# Minibinder substitutions against a molybdopterin synthase sulfur carrier subunit

The starting design was a helical minibinder of 80 residues that could not be placed reliably on its target, the molybdopterin synthase sulfur carrier subunit from Synergistota. All structures and outcomes here came from computational prediction, with nothing measured in a lab.

Target sequence: MIKVLFFASIRERTMEKETEVEGAPATMEALLRLLCTRYGPDFEAEVFDGGSLSSRLIILVNGRHIAHTGGPGTPLRDGDTVAVFPLIGGG

Starting design: SNNLGVKVSAAELVSFLEYIEKQLEKMATPKDKKKIKAIKQLRKFRKYLEKKVKKDPKVMATKGEKKEMGRLIKIAEKLN

Modelled complex:
């Protein structure tokens, strides 16, 4: 089971602060695409941009930014916690 | 970068700051001066926001507070 935490405006797309995902998706992209089927096209538009993971998100796995762990290919394990936050402050 | 228009409450920023601080604290050693400095900056900003939330739990973050949050997130990303 993977726990997913949603922050700020992301909650407007999910209508919840957190969810749990069973089935152990192998990668971050697999998890995110499962969540897109759960929450619909407005969530998908927030997460993906032209088929690629949006640069307007900050995604952490157990506190580490996925840019340091493989981006969309970041491996996921049972018991992992994923945090999704919109990029704030521009830089 | 143009996400300064994102509506977020000060309480939501506090929650994310707590999360980031905890993650950096787990990784920092006493000799990691950059992480320790970043943790102190995050904590100072979180304590500032907590005072606002205590007065008004629903208060929205100002544009300046969102800019500071973005700066601190960028620092934390480089260290994690």
């Amino acid at each position: 089971m993977i726990k997913v935490l949603f922050f700020a405006s992301i909650r407007e797309r999910t209508m919840e602060k957190e969810t749990e995902v069973e089935g152990a998706p192998a990668t971050m992209e697999a998890l995110l695409r499962l969540l897109c089927t759960r929450y619909g096209p407005d969530f998908e538009a927030e997460v993906f941009d032209g088929g690629s993971l949006s640069s307007r998100l900050i995604i952490l796995v157990n506190g580490r930014h996925i840019a340091h762990t493989g981006g969309p290919g970041t491996p996921l394990r049972d018991g992992d916690t994923v945090a999704v936050f919109p990029l704030i402050g521009g830089g | 970068s143009n996400n300064l228009g994102v509506k977020v409450s000060a309480a939501e920023l506090v929650s994310f700051l707590e999360y980031i601080e905890k993650q950096l604290e787990k990784m920092a050693t006493p000799k990691d001066k950059k992480k320790i400095k970043a943790i102190k900056q995050l904590r100072k900003f979180r304590k500032y926001l907590e005072k606002k939330v205590k007065k008004d739990p629903k208060v929205m973050a100002t544009k300046g507070e969102k800019k500071e949050m973005g700066r601190l997130i960028k620092i934390a990303e480089k260290l994690n």

Each trial made one substitution in the baseline, meaning the best design up to that point, and was compared with it.

## F16→K

F16→K, in binder helix 1, was predicted to be harmful and was dropped. It exchanged an aromatic ring for a positive charge, but neither version had a reliable pose, so no contact could explain the decline.

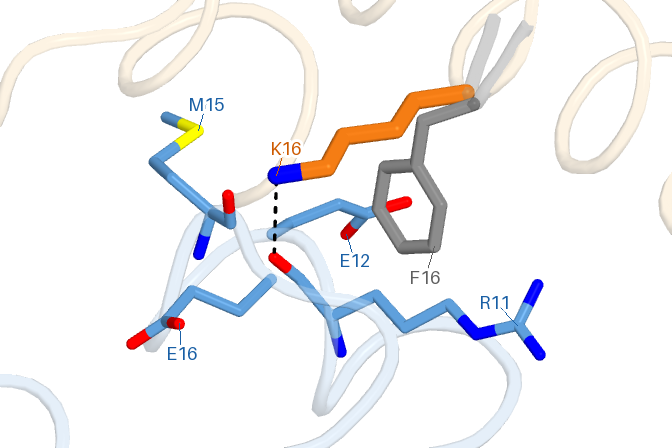
Binder F16→K, with the old binder overlaid on the new pose, the old side chain in gray, the new one in orange and target R11, E12, M15 and E16 in blue. Only one of the repeated predictions is pictured each time, with dashes for its possible hydrogen bonds; the description keeps to bonds found in a majority of the models.

## K66→D

The charge reversal K66→D, in binder helix 3, underperformed in silico and was not kept. Placement on the target was uncertain before and after, leaving the cause unknown.

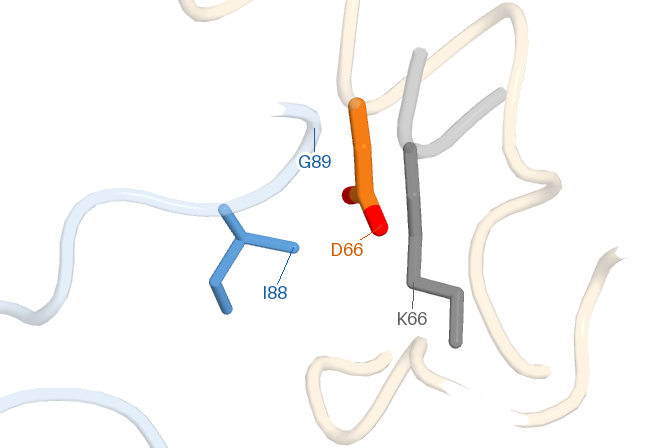
Binder K66→D with target I88 and G89.

## L4→Y

L4→Y, in a binder loop, was predicted to be harmless but brought no gain. The larger aromatic side chain left the pose unresolved, and the baseline stood.

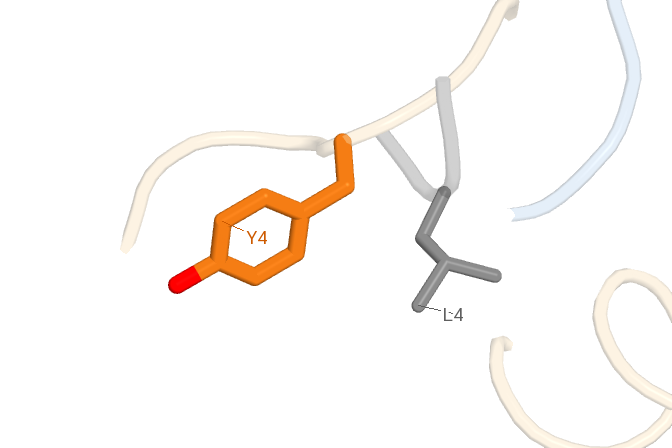
Binder L4→Y, with the old binder overlaid on the new pose and no target residue near enough to draw.

## S15→A

In binder helix 1, S15→A was predicted to be tolerated, leaving the baseline unchanged. Alanine only grazed target F7, and its methyl group was probably too small to add useful packing.

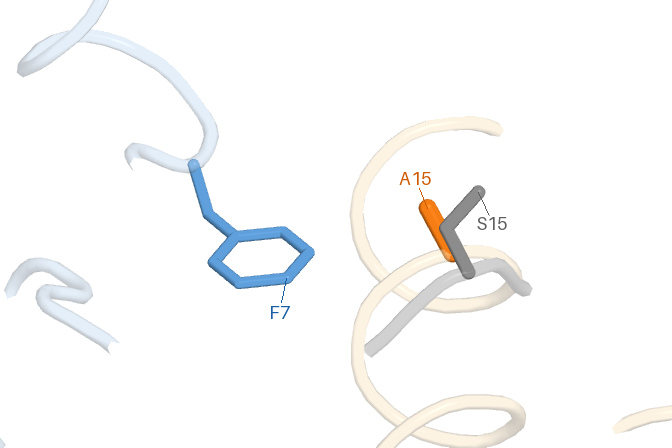
Binder S15→A with target F7.

## S15→E

S15→E outperformed the starting design by a wide margin in silico and became the baseline. Where the serine version had no dependable placement, glutamate lay against F7 on a target strand and formed a salt bridge with R11 on a target helix. Pairing a negative carboxylate with that arginine, which neither serine nor alanine could do, probably helped fix the binder in position.

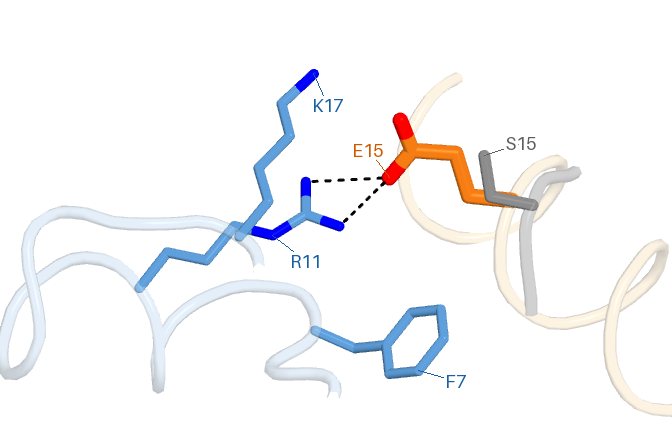
Binder S15→E with target F7, R11 and K17.

## E15→D

Shortening the acid with E15→D was predicted to be neutral, so glutamate stayed. Aspartate preserved both the packing against target F7 and the salt bridge to target R11, while binder V6 picked up a contact with target I88. Charge therefore seemed to matter more here than length.

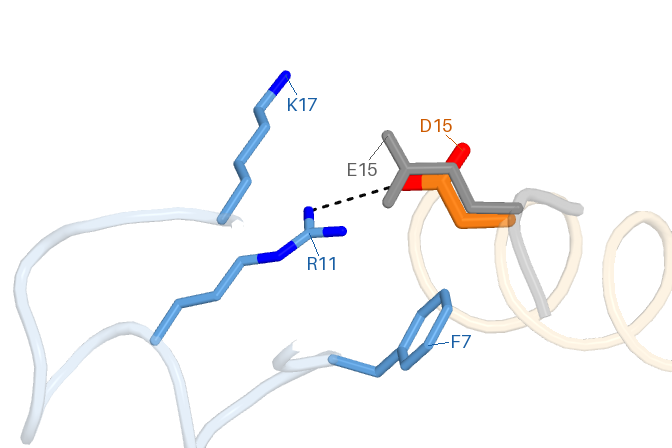
Binder E15→D with target F7, R11 and K17.

## Y19→T

Y19→T, also in binder helix 1, was predicted to be severely damaging and was discarded. Tyrosine had covered target strand residues L5, F7, L60 and A83, and with threonine the binder lost its defined pose. A short, branched side chain presumably could not span this broad hydrophobic patch.

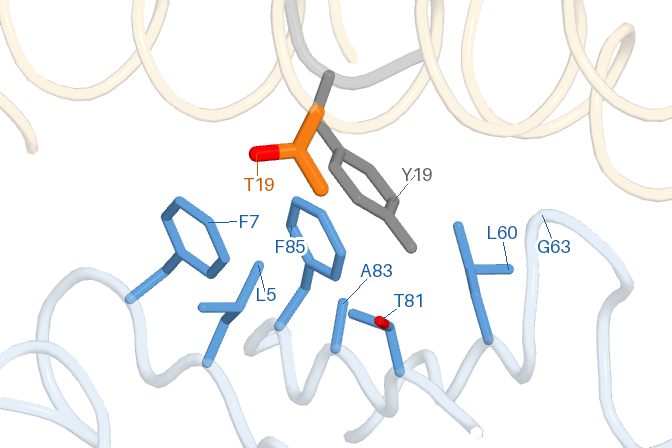
Binder Y19→T with target L5, F7, L60, G63, T81, A83 and F85.

## K66→L

The K66→L variant was expected to be a weaker binder, and lysine was retained. Both side chains rested against I88 in the target's C-terminal tail, but binder L13 lost its light contact with that residue. The contacts explained little else. Both replacements at position 66 removed a positive charge, which may have mattered, although lysine showed no salt bridge to the target.

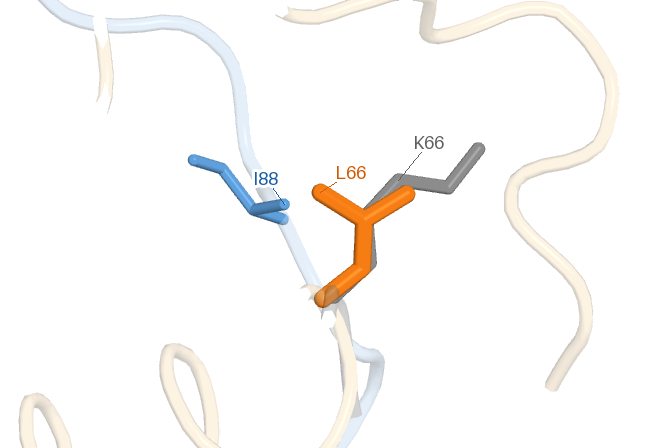
Binder K66→L with target I88.

## F16→D

F16→D was far inferior by the score and was set aside. Phenylalanine had nestled against target F7 and F85, whereas the aspartate variant could not be positioned with confidence. Burying a charge against aromatic rings costs it favorable contact with water, a penalty that may also account for the earlier lysine result.

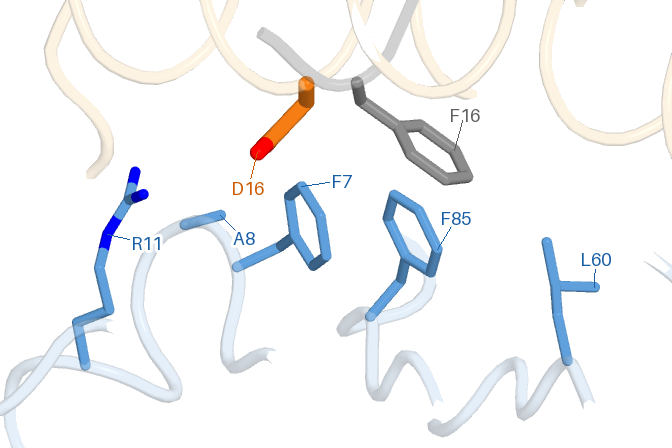
Binder F16→D with target F7, A8, R11, L60 and F85.

## F16→M

F16→M was predicted to be helpful and joined E15 in the baseline. Methionine maintained the contacts with target F7 and F85. Elsewhere, binder M27 met target G63, and binder G70 formed a backbone-to-backbone hydrogen bond with target I88. A side chain that was still hydrophobic but more flexible may have let the surrounding helices settle more closely.

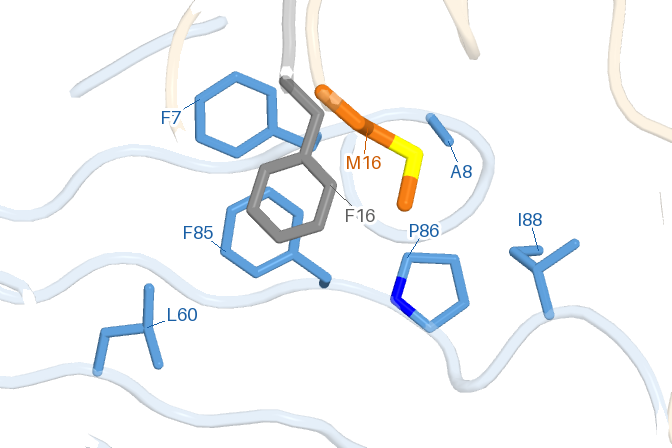
Binder F16→M with target F7, A8, L60, F85, P86 and I88.

## L13→K

L13→K, in binder helix 1, greatly underperformed in silico and was not adopted. Lysine pressed against target I88, which leucine had only brushed, and binder V8, M16 and N80 gained contacts with target A8, I88 and R64, respectively.

However, binder K66 lost its packing with target I88, binder G70 lost its hydrogen bond to the same residue, and binder I73 separated from target I58. A charge beside the hydrophobic I88 may have disturbed the hold of helix 3, outweighing the new contacts.

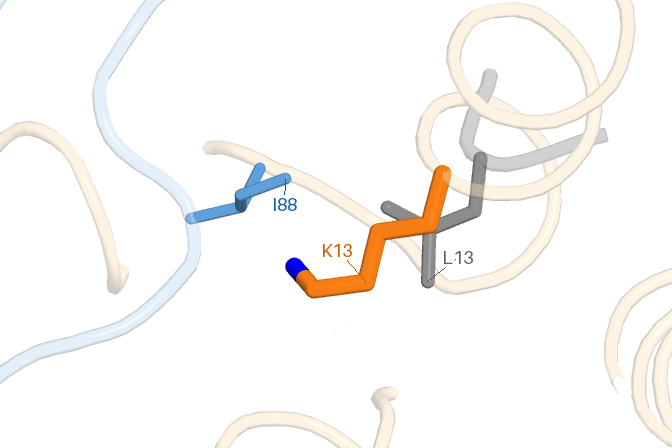
Binder L13→K with target I88.

## E77→M

With E77→M in helix 3, the design was expected to be a stronger binder, and the substitution was carried forward. Glutamate had touched target H65 and hydrogen-bonded to it. Methionine gave up that bond but kept the packing and a backbone hydrogen bond to target H68, while also reaching target I58 and L60. Although binder I73 lost contact with target I58, the nonpolar side chain appeared to suit these hydrophobic strand residues better than the acid had.

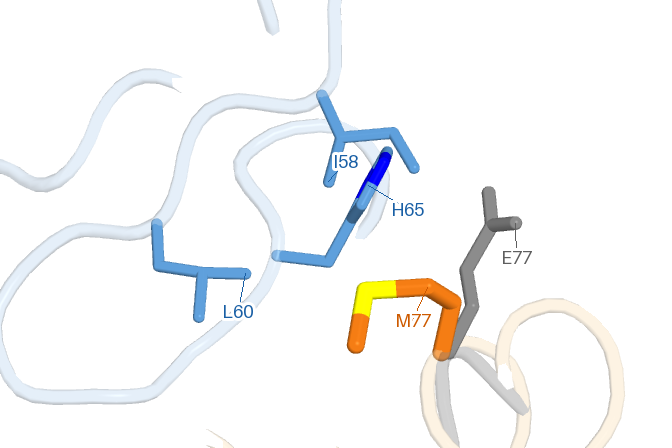
Binder E77→M with target I58, L60 and H65.

## N80→Q

N80→Q, in the loop at the binder's C-terminus, was about level with the baseline by the score and was not kept. Asparagine had hydrogen-bonded to the backbone of target G63. Glutamine did so too, adding a bond to the backbone of target H65 and packing against target R64. Binder I73 regained target I58, but binder I20 and M77 lost target F85 and I58, respectively, so gains and losses may have cancelled.

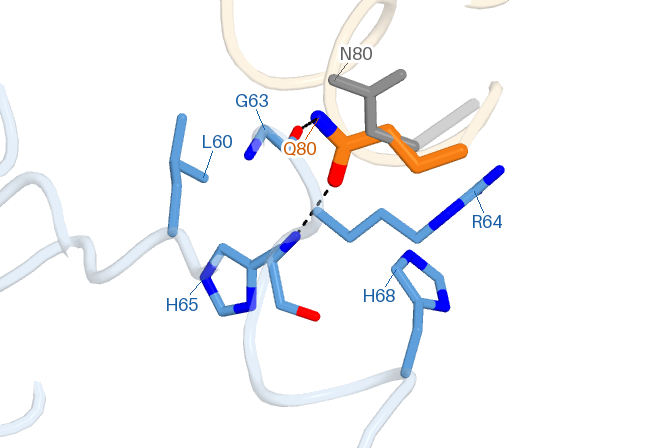
Binder N80→Q with target L60, G63, R64, H65 and H68.

## K78→R

The conservative substitution K78→R, in binder helix 3, was predicted to be tolerated without benefit, so lysine remained. Either side chain merely skimmed target H68, consistent with a position at the edge of the interface.

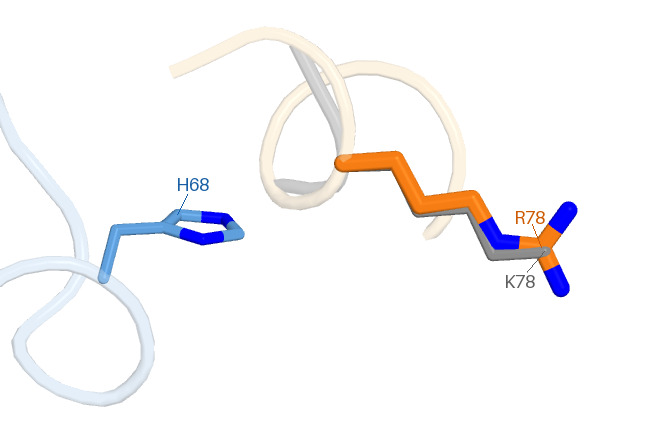
Binder K78→R with target H68.

## N80→L

N80→L was predicted to be advantageous and entered the baseline. In place of asparagine's hydrogen bond to target G63, leucine packed against target L60, while its backbone hydrogen-bonded to target R64 and to the backbone of target H65. Binder M27 lost its contact with target G63, and binder M77 its bond to target H68. The gain plausibly came from covering more hydrophobic surface while the main chain satisfied polar groups in the target loop.

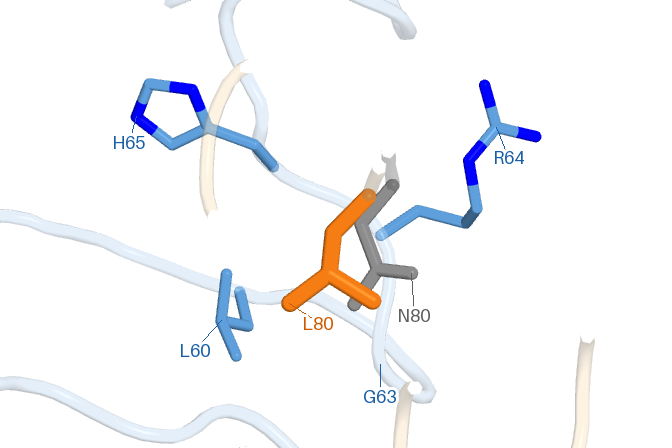
Binder N80→L with target L60, G63, R64 and H65.

## L80→R

The L80→R variant was expected to be a much weaker binder, so leucine stayed. Arginine lay against target H68, giving up the packing with target L60 and the hydrogen bonds to target R64 and H65. Binder M77 recovered its backbone bond to target H68, but binder M16, I20 and M77 lost contact with target I88, F85 and I58, respectively. The long, charged side chain apparently could not take leucine's place, and packing loosened well beyond the substituted site.

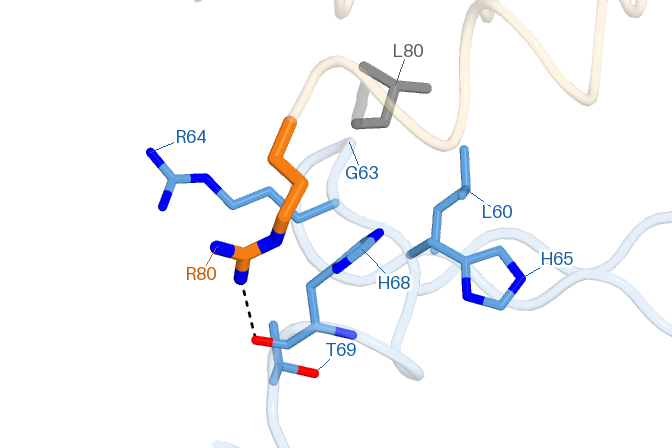
Binder L80→R with target L60, G63, R64, H65, H68 and T69.

## The design with S15→E, F16→M, E77→M and N80→L

The best design overall combined these four substitutions. It was far superior to the start by the score, and its interface was predicted with confidence.

Final design: SNNLGVKVSAAELVEMLEYIEKQLEKMATPKDKKKIKAIKQLRKFRKYLEKKVKKDPKVMATKGEKKEMGRLIKIAMKLL

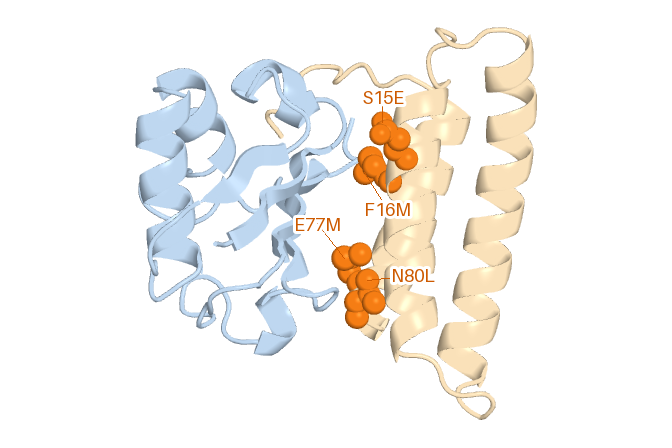
The whole final complex, with the target in pale blue, the binder in pale orange and the side chains that differ from the start as orange spheres.

## What this target wants from a binder

The predictions favored hydrophobic coverage of the target's strands, with a salt bridge alongside. In binder helix 1, this meant an acid at position 15, either glutamate or aspartate, to pair with target R11. It also meant a large side chain such as tyrosine at 19, which in the final design spanned target L5, F7, L60, A83 and F85. At binder position 16, facing target F7 and F85, a nonpolar residue was preferred, with methionine ahead of phenylalanine.

Toward the binder's C-terminus, the predictions favored methionine at 77, against target I58, L60 and H65, and leucine at 80, against target L60 with its backbone bonded to the adjoining target loop. Beside target I88, binder L13 and K66 fared better than their tested replacements.

The changes to avoid, by these predictions, were a charge of either sign at binder position 16, a positive charge at 13 or 80, a small residue such as threonine at 19, and aspartate or leucine at 66.